User: How can a nanobody grip a surface that mixes exposed aromatic rings with charged loops? The target is a CSD domain-containing protein from an uncultured Caudovirales phage.

Target sequence: MSDLEVYSGEVVWFHVEYGYGFITWQKDGVDQPDMFAHFSDIVLEGFKLLKAGQQVTFSLGTNNEGRPKATDIRIVG

Starting nanobody: QVQLQESGGGLVQPGGSLRLSCAASGSIFGISQLGWYRQPPGKQREWVATISRRGKPEYADSVKGRFAISRDNAKNTVYLQMNDLKPEDTAVYYCNAESPDEESWGQGTQVTVSS

Backbone model:
Amino acid sequence: MSDLEVYSGEVVWFHVEYGYGFITWQKDGVDQPDMFAHFSDIVLEGFKLLKAGQQVTFSLGTNNEGRPKATDIRIVG
Amino acid sequence: QVQLQESGGGLVQPGGSLRLSCAASGSIFGISQLGWYRQPPGKQREWVATISRRGKPEYADSVKGRFAISRDNAKNTVYLQMNDLKPEDTAVYYCNAESPDEESWGQGTQVTVSS
Repeated sequence: MSDLEVYSGEVVWFHVEYGYGFITWQKDGVDQPDMFAHFSDIVLEGFKLLKAGQQVTFSLGTNNEGRPKATDIRIVG
Repeated sequence: QVQLQESGGGLVQPGGSLRLSCAASGSIFGISQLGWYRQPPGKQREWVATISRRGKPEYADSVKGRFAISRDNAKNTVYLQMNDLKPEDTAVYYCNAESPDEESWGQGTQVTVSS
């Protein structure tokens, strides 16, 4: 399916030492629970981290504990 | 540093209910994500539910409609109301707090659902 679901959001916070944080986002204009973001899912050469206030795009996935997470996270602003 | 202590676990028959409590050593008001995880016997730990600072809950599919997470900022406590319990819900349940500065875990409380 080429219609890959890609969402936009804003980084709420990111814990550099633990390598994770959260993204605030909406689906069809409806606020969603903050989305978990792990450094391994960031599409970036070099250092993989996020900063509060960054605008990102991402797709939906599930971590190995069954928690929803952002995948293919890209910084856009 | 917030310390977390779970209580309310025990033995219950299928179809029964339990309410877990997780008492925090300090204010939970500013904690970004409060949650429950569980580790079934011999299995990997799995996510159960989280509740945001804004009070929006989210649940694993396996518990949706049966479990309810809530937070009481005045009592610095997070709860997990577990209804219609099944043998598959047998696990050690852990409370978790995630914030910009730190992650905290409780010691766990055993829930056993015996057929």

Expert: Rings offer surface to pack against, while charged groups need partners to make up for the water they lose. Here the binder's CDR1 and CDR3 meet the target's Trp13, Tyr20 and Phe22, its CDR2 meets the loop from Asp31 to Asp34, and its framework meets Asn64 through Pro68. Numbering is sequential along each chain, with no antibody scheme. All structures and changes in binding come from computation, not measurement. Each candidate is compared with the reference, the best design so far.

User: What happens with E58R and S99V?

Expert: The binder's Glu58, in CDR2, packs against target Pro33, and its Ser99, in CDR3, grazes target Trp13. The pair is predicted to be severely damaging. No reliable pose emerges, and either the charge reversal or the branched valine could be responsible.

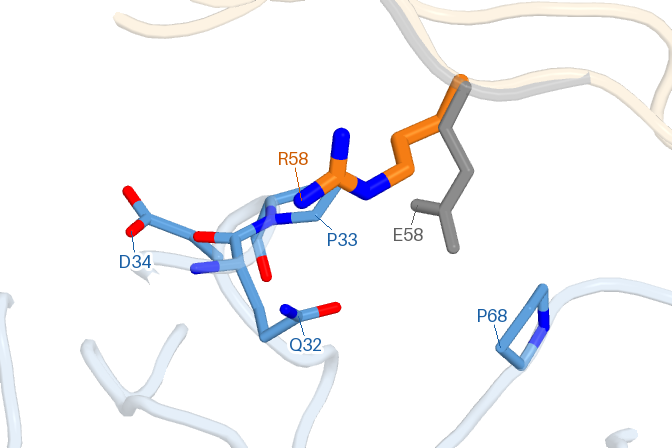
E58R overlaid on the earlier pose near target Gln32, Pro33, Asp34 and Pro68, with the old side chain gray, the new one orange and the target blue. These views use one predicted model apiece and draw its polar contacts as dashes; the text follows the consensus of the predictions, so the two can differ.

User: And S32L with P100L?

Expert: Both binder residues, Ser32 in CDR1 and Pro100 in CDR3, lie against target Trp13, and the serine also hydrogen-bonds to it. This candidate is far inferior by the score. Its placement is uncertain, perhaps because two of the ring's neighbors change at once.

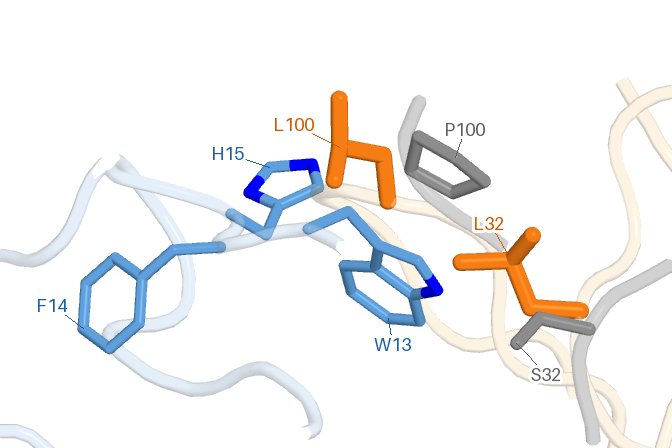
S32L and P100L overlaid on the earlier pose beside target Trp13, Phe14 and His15.

User: What about S32P and E103D?

Expert: Binder Ser32 hydrogen-bonds to target Trp13, and Glu103 in CDR3 does so to target Tyr20. The replacements are expected to reduce affinity sharply, and the model settles on no clear pose. Proline restricts the backbone and aspartate shortens the reach, but their effects cannot be separated.

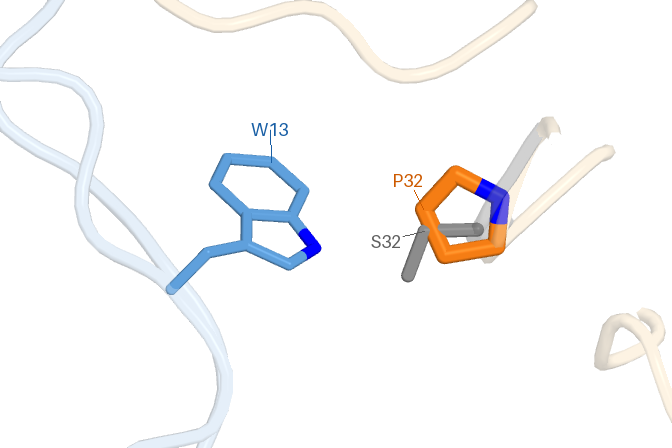
S32P overlaid on the earlier pose beside target Trp13.

User: Suppose CDR3 takes D101N and E103L.

Expert: The binder's Asp101 brushes target His15, and its Glu103 has the hydrogen bond to Tyr20. The pair is predicted to be tolerated, with no gain, so the reference stands. Asn101 still brushes His15, Leu103 packs against target Tyr18, and binder Arg54 loses its salt bridge. New nonpolar contact may offset the polar losses.

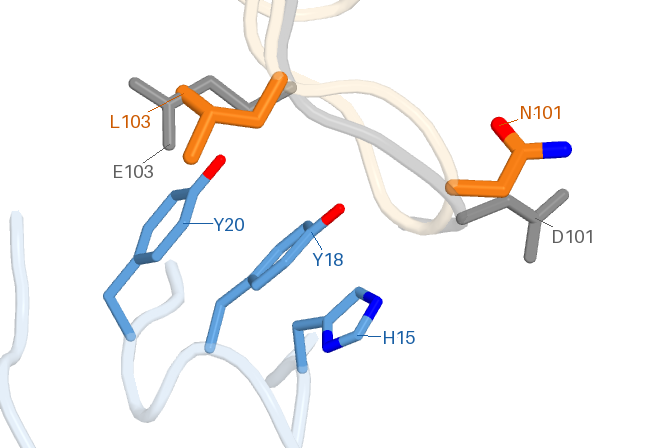
D101N and E103L with target His15, Tyr18 and Tyr20.

User: How does R54L fare alone?

Expert: Arg54, in the binder's CDR2, pairs with target Asp34. Predicted binding is essentially unchanged, and the replacement is not kept. Leucine finds no lasting contact, which suggests that the salt bridge is worth little, as is common when water competes for the charges.

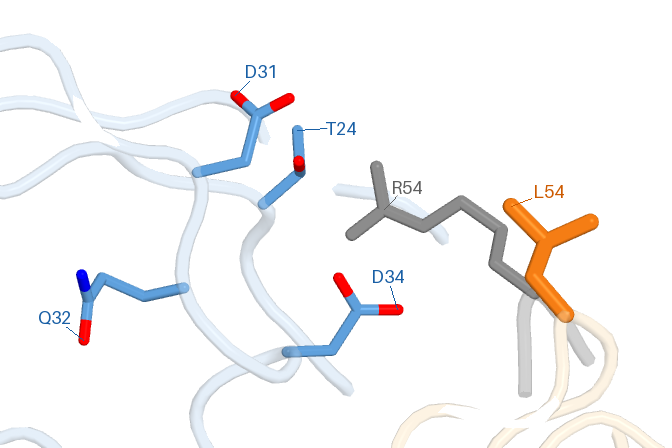
R54L near target Thr24, Asp31, Gln32 and Asp34.

User: What does S99G do?

Expert: Binder Ser99 makes only glancing contact with target Trp13. Removing its side chain is predicted to boost binding, and this candidate becomes the reference. Gly99 merely skims target Trp13 and His15, so contacts do not explain the gain. Glycine may let CDR3 adopt a more comfortable backbone shape.

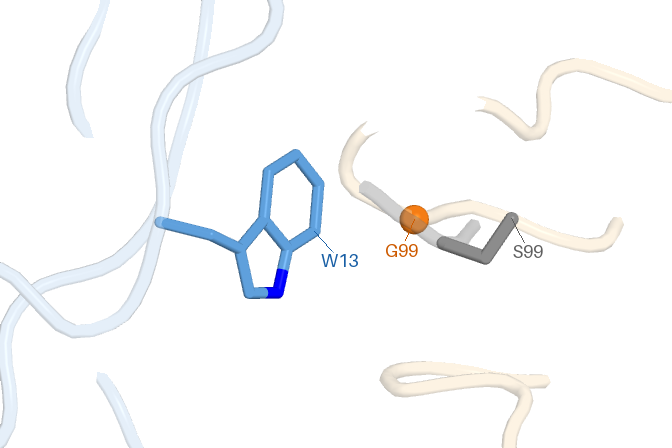
S99G beside target Trp13.

User: From there, what about S32Q and G99E?

Expert: The binder's Ser32 bonds to and packs against target Trp13, while Gly99 skims that ring and His15. Together the replacements are predicted to diminish binding greatly, leaving no trustworthy pose. Position 99 may lack room, which would also fit the valine result, although neither is tested alone.

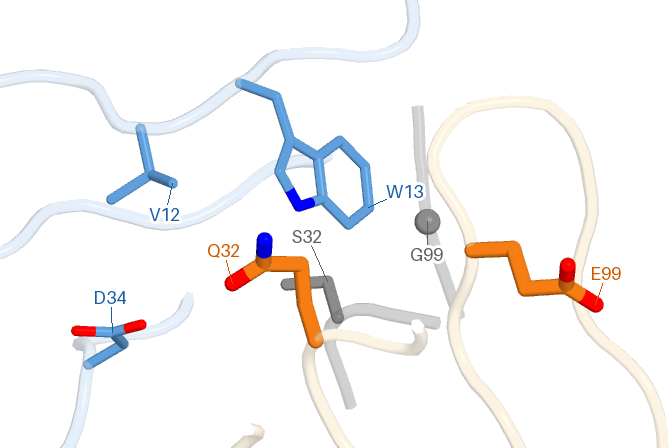
S32Q and G99E with target Val12, Trp13 and Asp34.

User: And S52D with E58Q, in CDR2?

Expert: Binder Ser52 has no stable partner, and Glu58 rests on target Pro33. The pair is superior by the score and joins the reference. Asp52 hydrogen-bonds to the backbone of target Asp34, despite their like charges, and Gln58 stays on Pro33. The binder also gains a hydrogen bond from Gln33 to target Arg67, while its Arg54 forms a salt bridge with target Asp31 and its Lys56 packs there. The loop may seat better, but neither replacement can take sole credit.

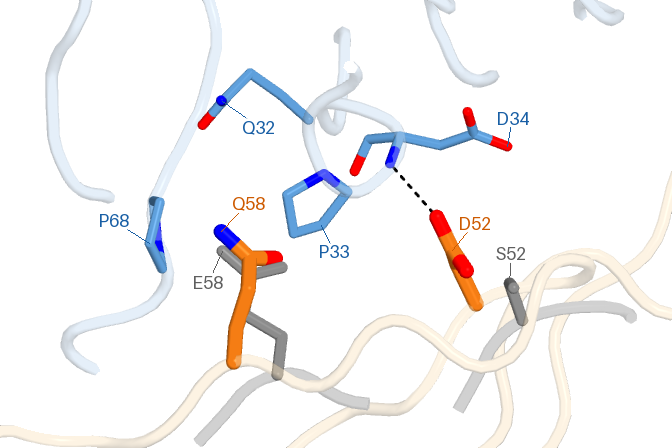
S52D and E58Q with target Gln32, Pro33, Asp34 and Pro68.

User: What follows from D52Y and K56L?

Expert: Binder Asp52 holds the backbone of target Asp34, and Lys56, also in CDR2, lies against target Asp31 and Pro33. A steep drop in affinity is expected. The complex has no dependable pose; possibly a tyrosine ring cannot fit where aspartate does.

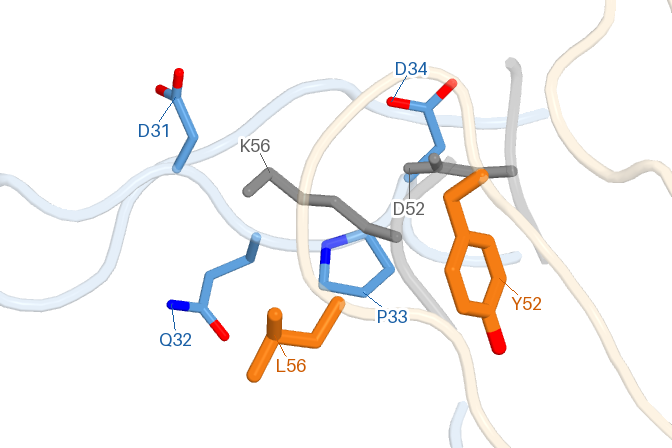
D52Y and K56L beside the target loop from Asp31 to Asp34.

User: How about P100N?

Expert: The binder's Pro100 packs against target Trp13. Asparagine is predicted to be damaging. It still contacts the ring, and binder Gln33 gains a hydrogen bond to the backbone of target Asp34, but binder Glu103 loses both its bond and its packing with target Tyr20. Proline's rigidity probably helps position the rest of CDR3.

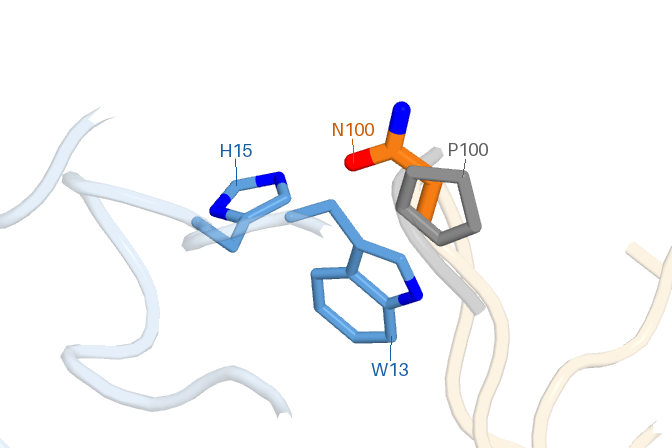
P100N with target Trp13 and His15.

User: What if T50S accompanies R54L?

Expert: In the binder's CDR2, Thr50 only grazes target Arg67, and Arg54 now pairs with target Asp31. The candidate is about level by the score and is not adopted. Ser50 hydrogen-bonds to Arg67, while Leu54 again lacks a steady partner. The effects may cancel, or both may be small.

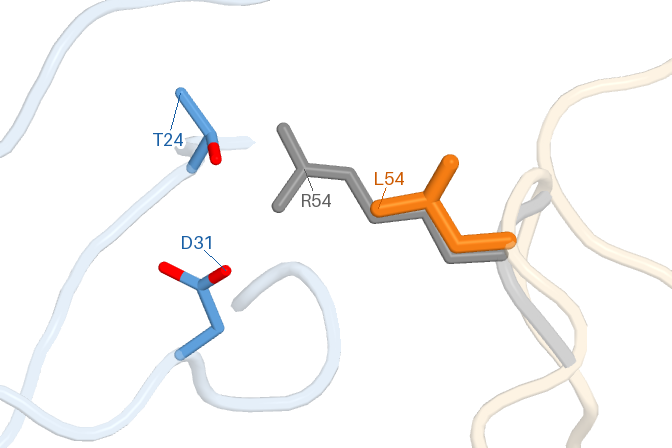
R54L near target Thr24 and Asp31.

User: What is the effect of Q33R?

Expert: Gln33, in the binder's CDR1, packs against target Phe22 and hydrogen-bonds to Arg67. This single replacement is predicted to be highly damaging. No credible pose remains, plausibly because a longer, positive side chain crowds the site and repels Arg67.

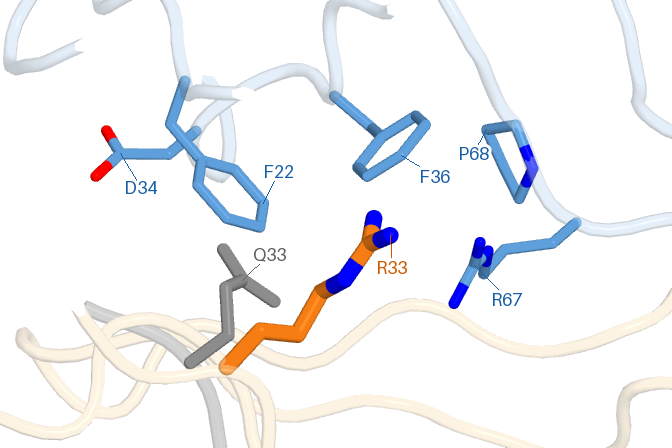
Q33R among target Phe22, Asp34, Phe36, Arg67 and Pro68.

User: And P100I with E102G?

Expert: In the binder's CDR3, Pro100 sits on target Trp13 and Glu102 brushes target Tyr18. The pair is expected to reduce affinity. Ile100 keeps the Trp13 contact, the Gly102 backbone bonds to target Tyr20, and binder Ser32 reaches target Phe22. However, binder Glu98 and Glu103 both lose their hold on Tyr20. That echoes P100N and suggests a disturbed loop, though the glycine may contribute.

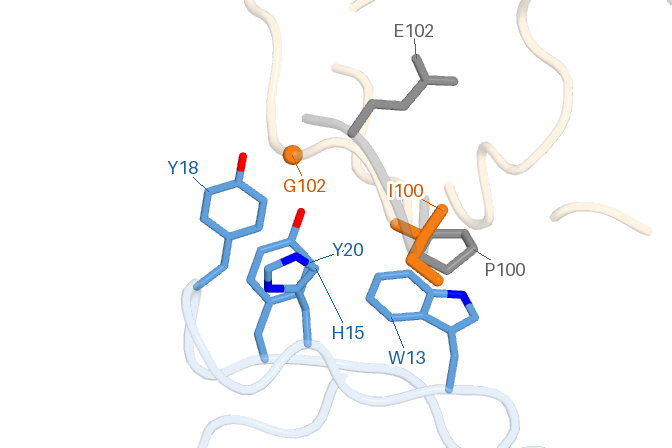
P100I and E102G with target Trp13, His15, Tyr18 and Tyr20.

User: What does S32I do by itself?

Expert: It removes the binder serine that hydrogen-bonds to and packs against target Trp13. The replacement is predicted to be tolerated, without displacing the reference. Ile32 makes no persistent contact, but neighboring Ile31 takes over, packing against Trp13 and bonding to it through the backbone. Binder Asp52 also packs against target Asp34, while Glu103 loses its bond to target Tyr20. CDR1 apparently has another way to hold the ring, so losing serine need not explain the earlier results at this position.

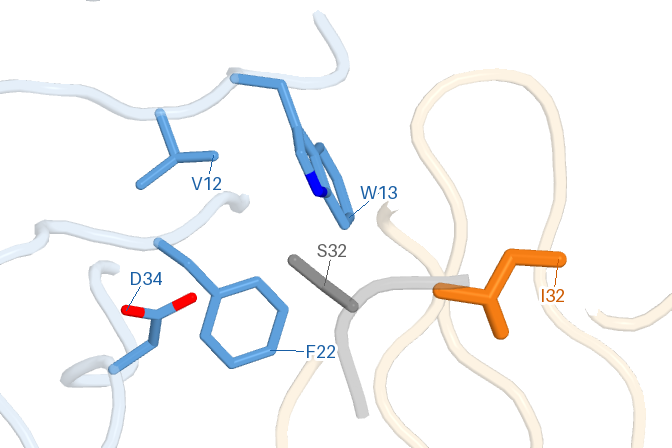
S32I with target Val12, Trp13, Phe22 and Asp34.

User: What about D52Q and R54M?

Expert: Binder Asp52 bonds to the backbone of target Asp34, and Arg54 pairs with target Asp31. The candidate is far inferior by the score and cannot be placed with confidence. Since leucine is tolerated at 54, suspicion falls on the longer side chain at 52, without proof.

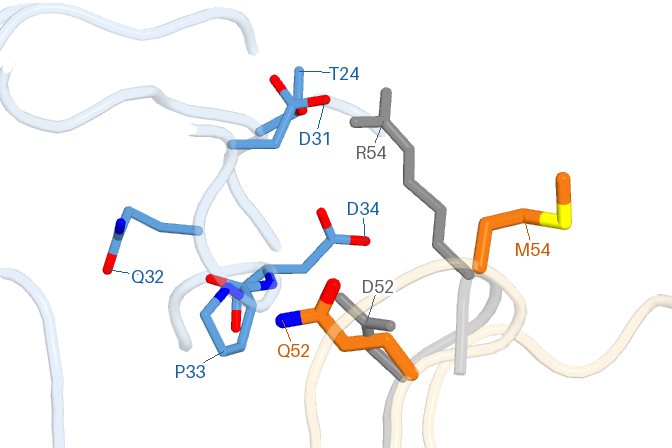
D52Q and R54M overlaid on the earlier pose near target Thr24 and Asp31 through Asp34.

User: And D52R with R53Y?

Expert: Binder Asp52 sits close to the like charge of target Asp34, while its CDR2 neighbor Arg53 forms a salt bridge with Asp34 and packs against target Val12. The pair is predicted to diminish binding drastically. The pose changes: Arg52 contacts target Val12, Thr24 and Asp34, and Tyr53 lies against target Trp13 and His15. Arg52 seems to take over Arg53's role, at the cost of the original fit.

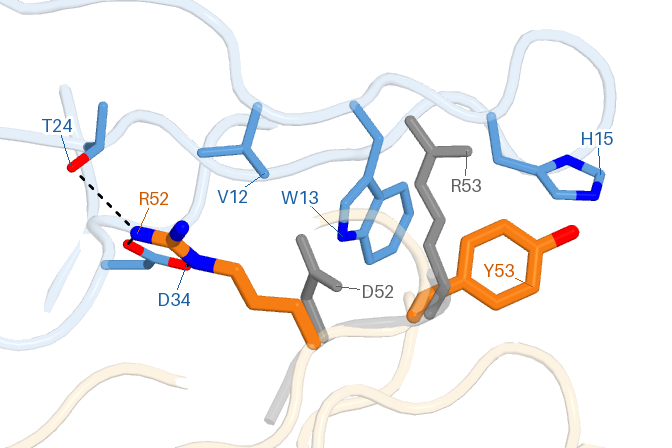
D52R and R53Y, with the old binder overlaid on the new pose, near target Val12, Trp13, His15, Thr24 and Asp34.

User: How do K56L and E102F fare?

Expert: The binder's Lys56 packs against target Asp31 and Pro33, and its Glu102 brushes target Tyr18. The pair is predicted to be advantageous and enters the reference. Leu56 keeps the same packing, while Phe102 only skims target His15, Tyr18 and Tyr20. Binder Ile31 gains a backbone bond to target Trp13 as Ser32 lets go, Asp52 packs against target Pro33 and Asp34, and Gln33 loses its bond to target Arg67. Leucine may supply the packing with less polar burial, but the credit cannot be divided. The result also points toward tyrosine as the trouble in the D52Y and K56L pair.

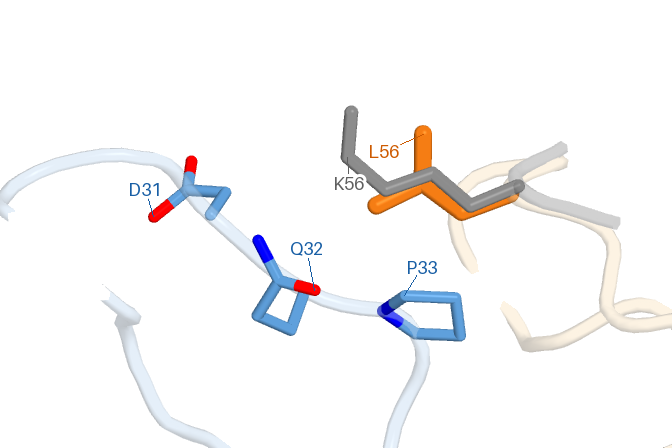
K56L beside target Asp31, Gln32 and Pro33.

User: What happens with Q33N and D52S?

Expert: Binder Gln33 packs against target Phe22, and Asp52 lies on target Pro33 and Asp34, bonding to the latter's backbone. This candidate is inferior by the score. Asn33 retains Phe22, but Ser52 keeps only Pro33, and binder Ile31 loses its bond to target Trp13. The lost hydrogen bonds are a likely cause, though either replacement could contribute.

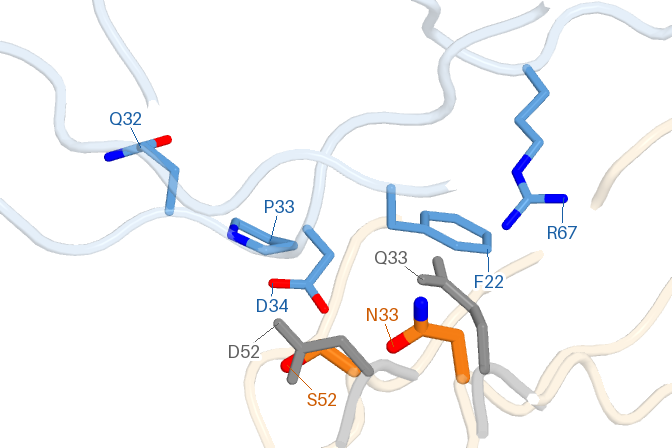
Q33N and D52S with target Phe22, Gln32, Pro33, Asp34 and Arg67.

User: And Q58N?

Expert: The binder's Gln58 rests on target Pro33. Shortening it is expected to leave affinity about the same, so the reference stays. Asn58 packs there too, suggesting that either neutral amide suffices.

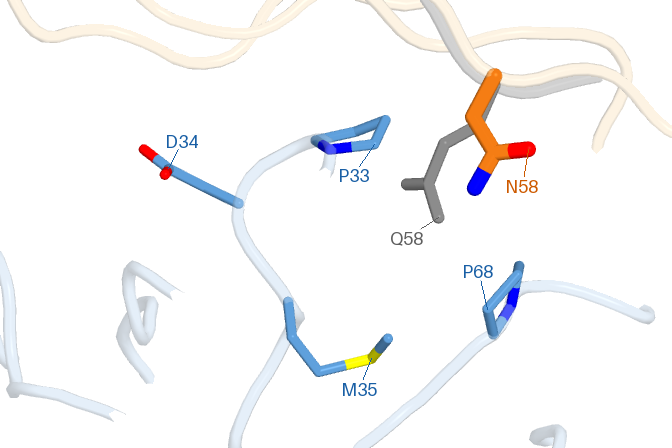
Q58N with target Pro33, Asp34, Met35 and Pro68.

User: Which design is best overall?

Expert: The one carrying S52D, K56L, E58Q, S99G and E102F. It is far superior to the start by the score, and its interface is modelled with confidence.

Final nanobody: QVQLQESGGGLVQPGGSLRLSCAASGSIFGISQLGWYRQPPGKQREWVATIDRRGLPQYADSVKGRFAISRDNAKNTVYLQMNDLKPEDTAVYYCNAEGPDFESWGQGTQVTVSS

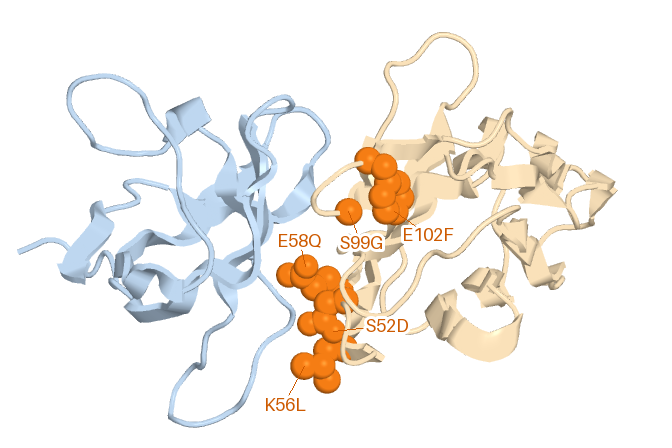
The final complex, with the target pale blue, the binder pale orange and the side chains that differ from the start as orange spheres.

User: What does this target want from a binder?

Expert: The predictions favor a close fit around its aromatic rings. Binder Ile31 and a rigid Pro100 cover target Trp13, with glycine preferred at binder position 99. The binder's Gln33 and Glu98 meet target Phe22, and Glu98 and Glu103 meet Tyr20, with Glu98 also pairing with target Arg67. Phenylalanine at binder position 102 accompanies a gain but makes little contact.

Along the target's acidic loop, they favor a short hydrogen-bond acceptor, Asp52, beside a positive Arg53, with leucine at 56 and a neutral amide at 58. Binder Arg54 appears dispensable. The framework's Tyr37, Gln44, Arg45 and Trp47 hold target Asn64 through Pro68, though no replacement tests them.

The predictions argue against arginine at binder position 33 and against giving up Pro100. Larger side chains at 52 and 99 also look risky, although that evidence comes only from paired replacements.